# Mutating a nanobody against a RelE/ParE family toxin

The target was a bacterial type II toxin-antitoxin system RelE/ParE family toxin.

Target sequence: MTIRFIDEALEEFLDAISYYEEAGSGLGERFQNEVDRCVSSIAARPEIYRIRSGTHRRINLRMFPYYIPYVIKNEILWVLAVAHSSRRPSYWISRRKPVD

Starting nanobody, numbered sequentially along the chain: QVQLAESGGGLVQPGGSLRLSCSASGGTDGVVVYGWYRQAPGKQRELVASILTYVGGATNYADSVKGRFTISRDNVEKRVYLEMNNLKPEDTAVYYCNARTSKDEYWGQGTQVTVSS

All structures and binding effects described here were computed, and only experiments could confirm them.

## 1. p.Arg100Ser

With p.Arg100Ser in CDR3, the nanobody scored far below the starting design, which remained the incumbent. Arg100 had rested against the target's helical Leu14, whereas the mutant could not be placed reliably. Serine is probably too short to replace the hydrocarbon stem of arginine against a leucine.

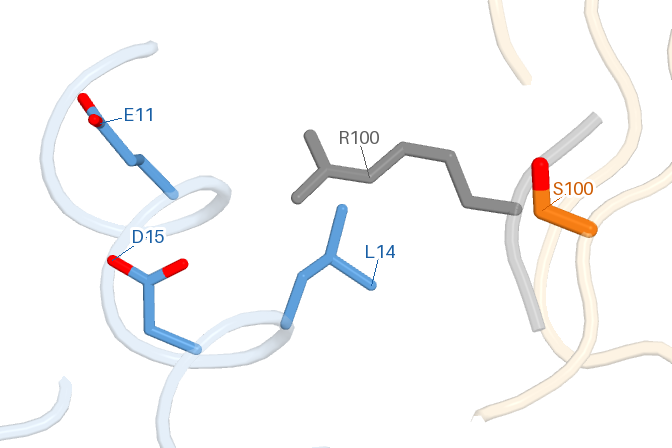
The p.Arg100Ser site beside target Glu11, Leu14 and Asp15, with the old side chain gray, the new one orange and target residues blue. Dashes in these pictures mark polar contacts in a single prediction; the text counts only contacts that most of the models share.

## 2. p.Gly56Glu

The CDR2 mutation p.Gly56Glu weakened the modelled interaction. Gly56 had only grazed target Ile3 and Asp36. Glutamate lay against Ile3 and hydrogen-bonded to target Ser40, but the nanobody's Lys103 lost contact with target Glu21. The new bond may not have repaid the cost of bringing an acid near Asp36, or of giving up glycine's backbone freedom.

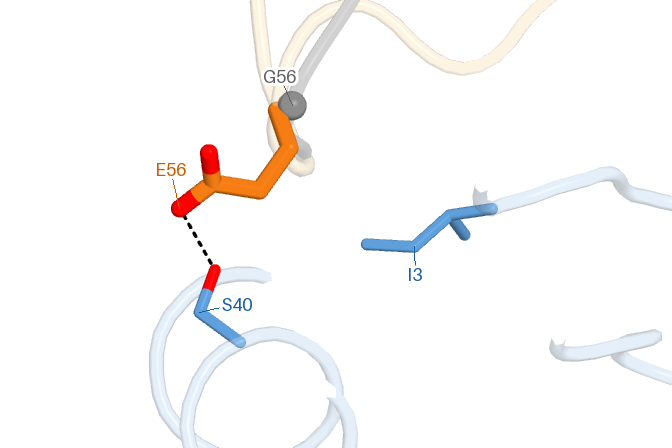
Close-up of p.Gly56Glu with target Ile3 and Ser40.

## 3. p.Val32Met and p.Val55Gly

Combining p.Val32Met in CDR1 with p.Val55Gly in CDR2 made the nanobody far less likely to bind, by the model. Val32 had contacted target Ile17 and Gln32. Val55 had sat among target Ile3, Phe5, Phe13, Asp36 and Val39, with a backbone hydrogen bond to Asp36. No dependable pose emerged for the mutant. Emptying that largely hydrophobic site between strand and helices is a plausible cause, although the methionine could also have contributed.

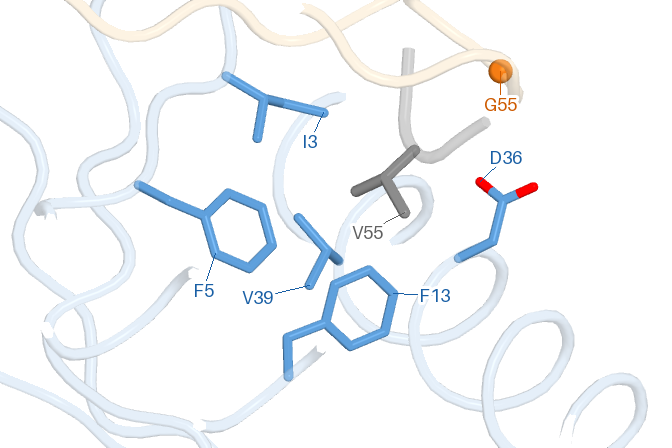
The p.Val55Gly site, with the mutant laid onto the earlier design's pose, among target Ile3, Phe5, Phe13, Asp36 and Val39.

## 4. p.Gly56Tyr and p.Thr101Ile

The mutant carrying p.Gly56Tyr and, in CDR3, p.Thr101Ile scored below the incumbent. Gly56 had been at the fringe of the interface and Thr101 had no consistent target partner, yet the mutant's placement became uncertain. Together with the glutamate result, this suggested that position 56 prefers to stay small, though the isoleucine's share is unknown.

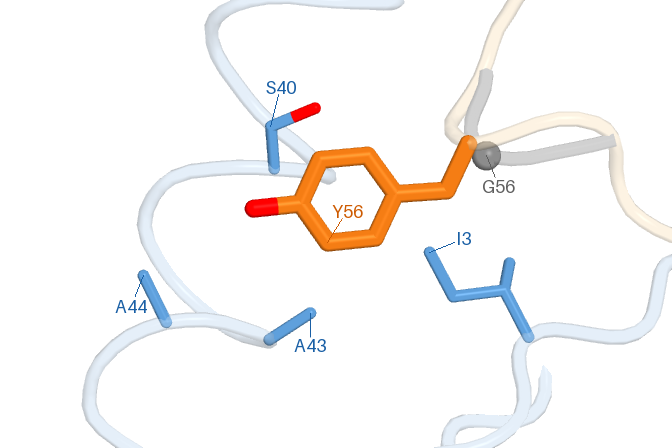
Close-up of p.Gly56Tyr with target Ile3, Ser40, Ala43 and Ala44.

## 5. p.Val33Ile and p.Leu52Tyr

The modelled interaction became much weaker when p.Val33Ile in CDR1 was paired with p.Leu52Tyr in CDR2. Val33 had touched target Leu14, and Leu52 had nestled against target Phe5, Leu10 and Phe13. The mutant had no trustworthy docking position. Both mutations added bulk to an apolar contact, so crowding seemed possible, but neither could be singled out.

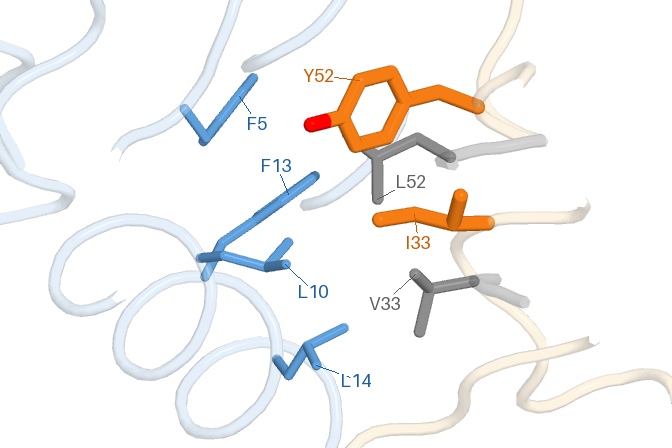
Close-up of p.Leu52Tyr and p.Val33Ile with target Phe5, Leu10, Phe13 and Leu14.

## 6. p.Val33Thr

By the model, p.Val33Thr left the nanobody less likely to bind. Threonine met target Leu14 just as valine had, so no lost contact explained the drop. The two side chains have nearly the same shape, but threonine swaps a methyl for a hydroxyl, which is probably a poor neighbour for leucine.

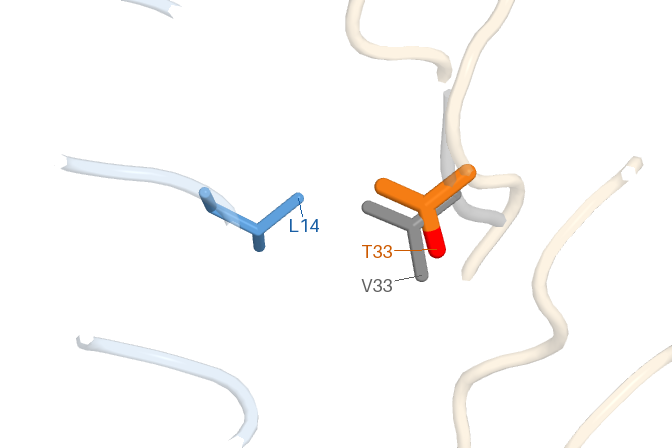
Close-up of p.Val33Thr with target Leu14.

## 7. p.Ser102His

The CDR3 mutation p.Ser102His strengthened the modelled interaction, and this mutant became the incumbent. Ser102 had touched target Glu21 and made a backbone hydrogen bond to target Ser18. Histidine kept both, reached the target's Ile17, Gly28 and Glu29, and hydrogen-bonded to its Gln32. The imidazole apparently suited this partly polar helical surface, offering a flat face for packing and nitrogens for hydrogen bonding. Gly28, having no side chain, may have left room for the ring.

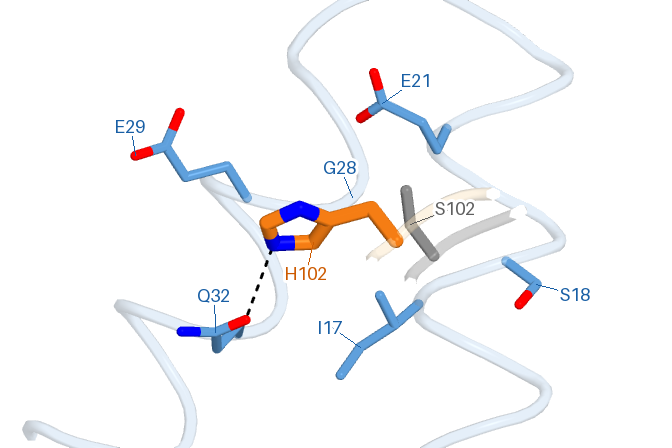
Close-up of p.Ser102His with target Ile17, Ser18, Glu21, Gly28, Glu29 and Gln32.

## 8. p.Tyr54Lys and p.Val55Phe

Adding p.Tyr54Lys and p.Val55Phe in CDR2 gave a mutant that scored far above the incumbent and replaced it, carrying His102 forward. Lys54 lay against target Gln32 and Asp36, as tyrosine had. Phe55 kept valine's packing partners and added target Val35, but lost the backbone hydrogen bond to Asp36. Elsewhere in the nanobody, Val32 recovered its original contact with target Ile17, while Ala58 drew back from target Ile3 and Phe5.

A positive charge near Asp36 and fuller occupation of the hydrophobic pocket were both plausible benefits. Because the mutations arrived together, neither could take the credit alone.

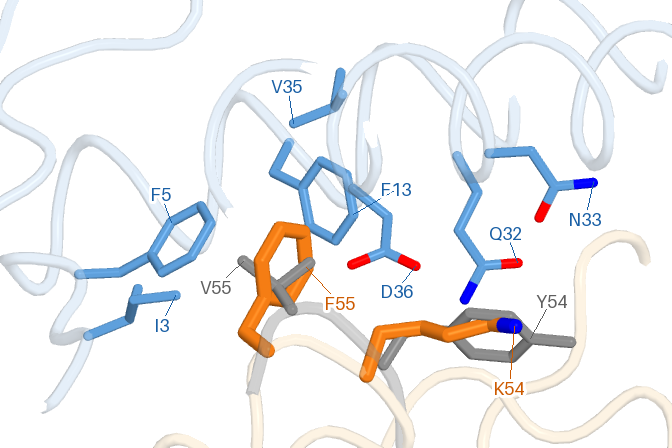
Close-up of p.Val55Phe and p.Tyr54Lys with target Ile3, Phe5, Phe13, Gln32, Asn33, Val35 and Asp36.

## 9. p.Leu52Tyr

Tested alone on the new incumbent, p.Leu52Tyr weakened the modelled interaction. Tyrosine retained target Phe5 but lost Leu10 and Phe13, and the whole pose shifted. The nanobody's Val32 traded target Ile17 and Gln32 for Phe13 and Leu14, its Val33 left Leu14, and its Lys54 gained a hydrogen bond to target Asn33. The rigid, polar-tipped ring apparently could not fit where leucine had.

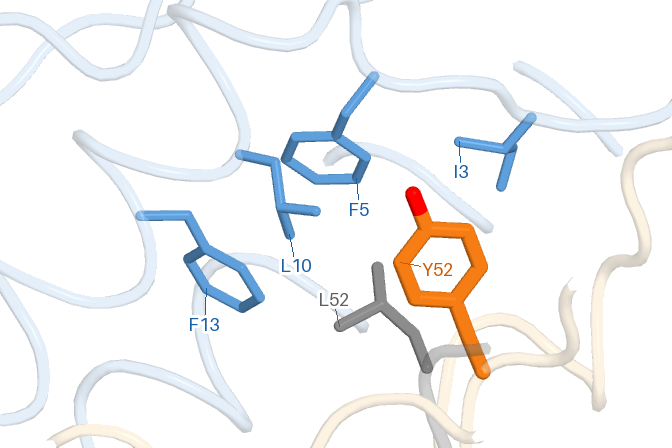
Close-up of p.Leu52Tyr with target Ile3, Phe5, Leu10 and Phe13.

## 10. p.Leu52Gly and p.Arg100Tyr

Together, p.Leu52Gly and p.Arg100Tyr made the nanobody much less likely to bind, by the model. Leu52 had covered target Phe5, Leu10 and Phe13, and Arg100 had covered target Leu14. The mutant yielded no credible pose. Glycine would leave a cavity and tyrosine cannot flex like arginine, so either mutation could have done the damage.

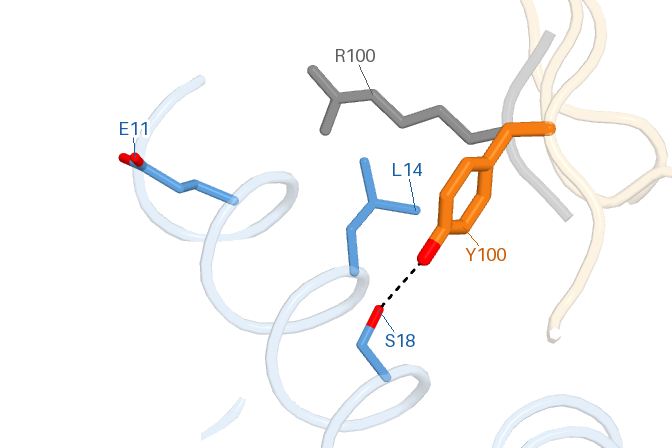
Close-up of p.Arg100Tyr with target Glu11, Leu14 and Ser18.

## 11. p.Ala58Phe

The CDR2 mutant p.Ala58Phe scored far below the incumbent. Alanine had just brushed Ile3 and Phe5 on the target's strand, whereas phenylalanine pressed against Arg4 and Phe5. Meanwhile the nanobody's Leu52 lost target Phe13, and its framework Asn60 lost a hydrogen bond to the backbone of Phe5. The ring may have acted as a wedge, gaining contact at the rim while loosening more valuable interactions.

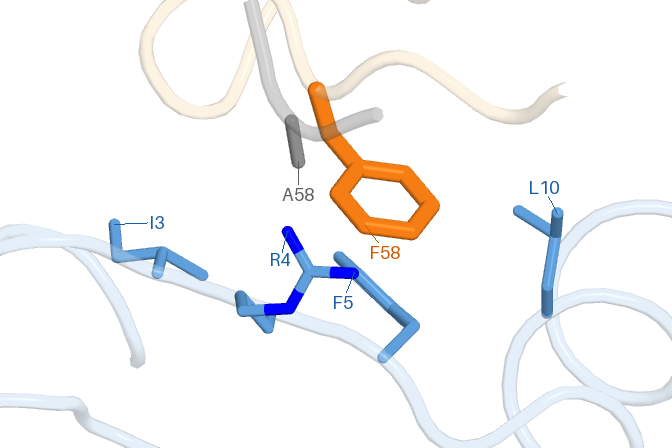
Close-up of p.Ala58Phe with target Ile3, Arg4, Phe5 and Leu10.

## 12. p.Asp29Ser and p.Lys54Arg

The modelled interaction was essentially unchanged by p.Asp29Ser in CDR1 plus p.Lys54Arg, so the incumbent stayed. Neither residue at position 29 engaged the target consistently. Arg54 kept lysine's contacts with target Gln32 and Asp36, adding a salt bridge to Asp36 and a hydrogen bond to Asn33, while the nanobody's Lys103 lost target Glu21. That loss, or the cost of stripping water from charged groups, may have offset the new bonds.

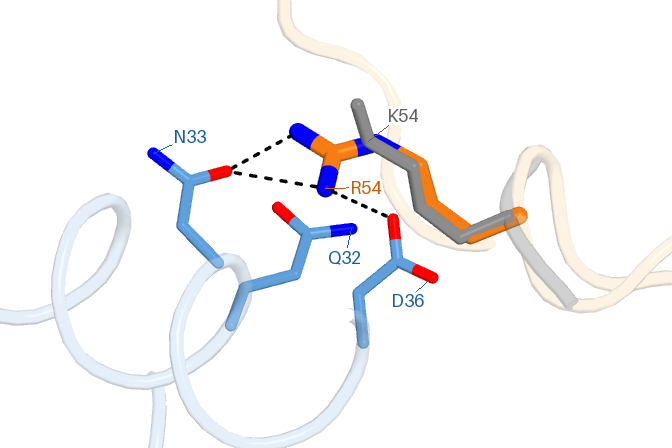
Close-up of p.Lys54Arg with target Gln32, Asn33 and Asp36.

## 13. p.Val32Phe

With p.Val32Phe, the modelled interaction grew far weaker. Phenylalanine kept valine's contacts with target Ile17 and Gln32 and also reached Leu14, and the nanobody's Lys103 gained a hydrogen bond to the target's loop residue Ser25. However, nanobody Val33 lost Leu14 and Leu52 lost target Phe13. The larger side chain seemed to displace its neighbours from the hydrophobic surface.

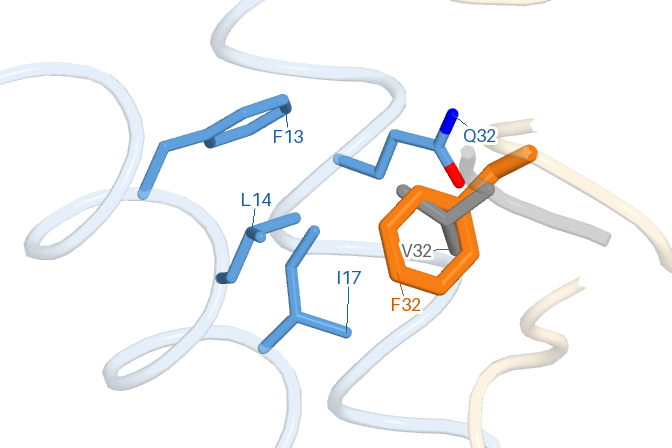
Close-up of p.Val32Phe with target Phe13, Leu14, Ile17 and Gln32.

## 14. p.His102Asn

By the model, the p.His102Asn mutant was less likely to bind. Asparagine touched target Glu21 and made a backbone hydrogen bond to Ser18, much like the original serine, but gave up histidine's contacts with Ile17, Gly28 and Glu29 and its bond to Gln32. A new salt bridge between nanobody Arg100 and target Glu11 did not make up the difference. The amide was probably too short to span this site.

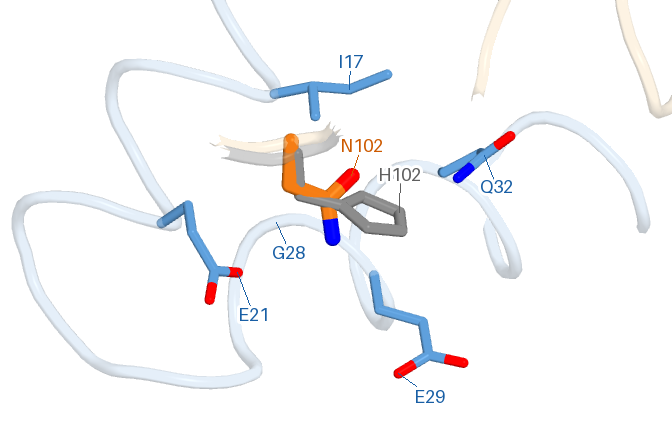
Close-up of p.His102Asn with target Ile17, Glu21, Gly28, Glu29 and Gln32.

## 15. p.Phe55Ile

The p.Phe55Ile mutant scored about level with the incumbent and was not carried forward. Isoleucine reached all of phenylalanine's partners, including target Val35, and restored the backbone hydrogen bond to Asp36. The nanobody's Lys54 also bonded to target Asn33, and its Ala58 returned to target Ile3 and Phe5. The pocket therefore seemed to need hydrophobic bulk, with no particular requirement for an aromatic ring.

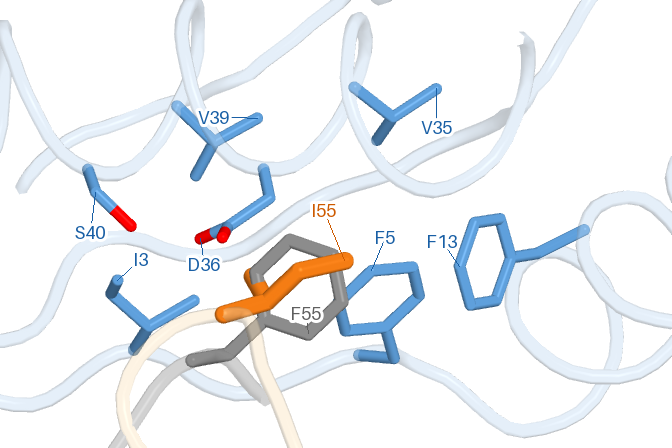
Close-up of p.Phe55Ile with target Ile3, Phe5, Phe13, Val35, Asp36, Val39 and Ser40.

## 16. p.Leu52Ile and p.Ala58Trp

Pairing p.Leu52Ile with p.Ala58Trp sharply weakened the modelled interaction. Leu52 had lain against target Phe5, Leu10 and Phe13, with Ala58 skimming the strand nearby, but the mutant's position on the target was unresolved. Tryptophan was the natural suspect after the phenylalanine result at position 58, although isoleucine's different branching may also have mattered.

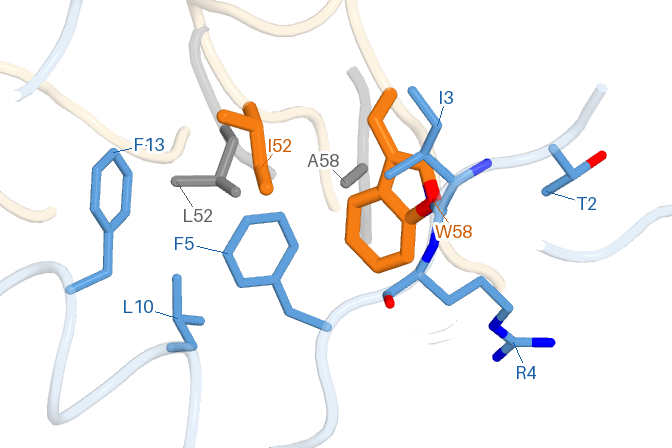
Close-up of p.Ala58Trp and p.Leu52Ile with target Thr2, Ile3, Arg4, Phe5, Leu10 and Phe13.

## 17. p.Ser50Thr and p.His102Asn

Combining p.Ser50Thr in CDR2 with p.His102Asn gave a mutant that scored below the incumbent. Threonine, like serine, made only glancing contact with target Leu10, and the nanobody's Asn60 lost its hold on that leucine. Asn102 hydrogen-bonded to target Glu21 and, through its backbone, to Ser18, but again lacked histidine's reach. Since asparagine alone had also scored lower, there was no need to blame the threonine.

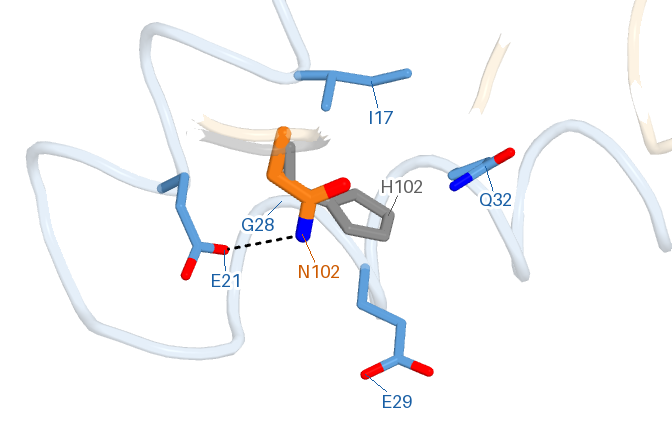
Close-up of p.His102Asn with target Ile17, Glu21, Gly28, Glu29 and Gln32.

## 18. p.Phe55Tyr

The mutation p.Phe55Tyr made the nanobody less likely to bind, by the model. Tyrosine kept the pocket contacts except for target Val35, and the nanobody's Val32 lost target Ile17. With phenylalanine and isoleucine both accepted here, the likely problem was the hydroxyl, which adds length and polarity in a mostly apolar space.

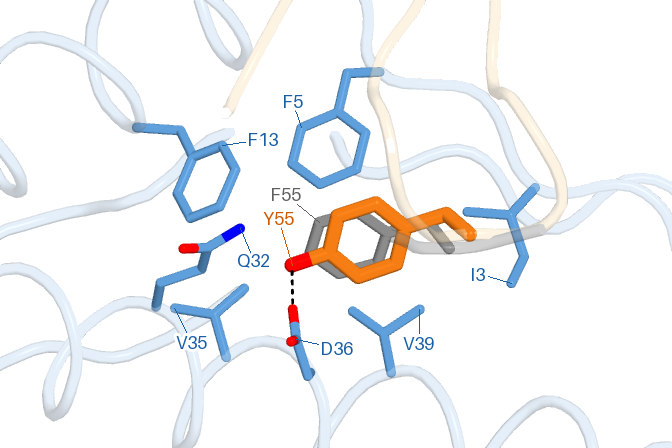
Close-up of p.Phe55Tyr with target Ile3, Phe5, Phe13, Gln32, Val35, Asp36 and Val39.

## 19. p.Lys54Arg and p.His102Ser

With p.Lys54Arg and p.His102Ser together, the modelled interaction held roughly steady, and the incumbent stayed. Arg54 again added a hydrogen bond to target Asn33 and a salt bridge to Asp36. Of histidine's partners, Ser102 kept only target Glu21, and the nanobody's Val32 lost target Ile17. Arginine may have compensated, but it had brought no net gain alongside p.Asp29Ser, so the contacts did not fully explain this result.

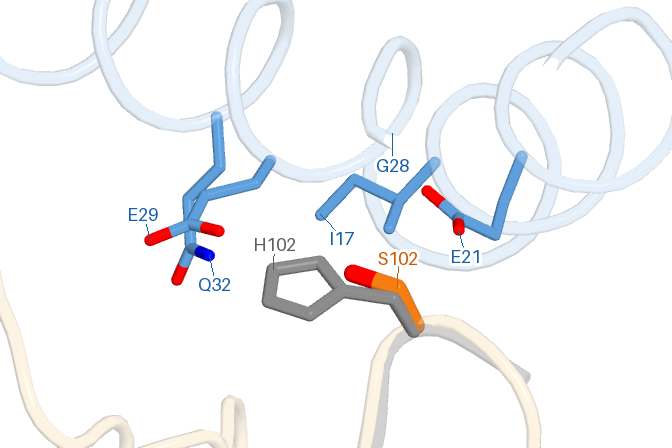
Close-up of p.His102Ser with target Ile17, Glu21, Gly28, Glu29 and Gln32.

## The final design and what the target wants

The best design was mutant 8, carrying p.Tyr54Lys, p.Val55Phe and p.Ser102His. It scored far above the starting nanobody, and its interface was predicted with confidence.

Final sequence: QVQLAESGGGLVQPGGSLRLSCSASGGTDGVVVYGWYRQAPGKQRELVASILTKFGGATNYADSVKGRFTISRDNVEKRVYLEMNNLKPEDTAVYYCNARTHKDEYWGQGTQVTVSS

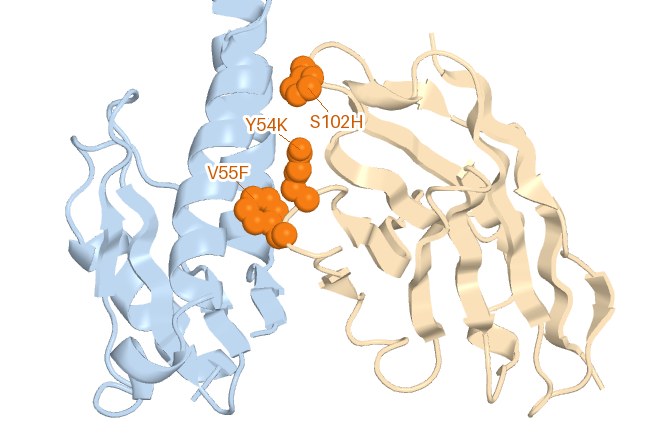
The whole final complex, with the target pale blue, the nanobody pale orange and the side chains that differ from the start as orange spheres.

The predictions favored a closely fitted hydrophobic centre. Nanobody position 55 did best with phenylalanine or isoleucine in the pocket lined by target Ile3, Phe5, Phe13, Val35 and Val39. Beside it, the predictions favored keeping Leu52 against target Phe5, Leu10 and Phe13, the compact Val32 against Ile17, and Val33 and the long Arg100 against Leu14.

Around that centre, they favored polar side chains with reach. Lysine or arginine served at position 54 near target Asp36. Histidine at 102 spanned target Ile17 to Gln32 and outscored asparagine, although serine was tolerated alongside Arg54. The nanobody's Asn60, never mutated, hydrogen-bonded to target Asp7 and the Phe5 backbone, and its Lys103 lay against target Glu21.

The predictions disfavored large rings at nanobody positions 32, 52 and 58, hydroxyls at 33 and 55, serine at 100, and the replacements tried for Gly56. New contacts were a poor guide when they came at the expense of the existing hydrophobic fit.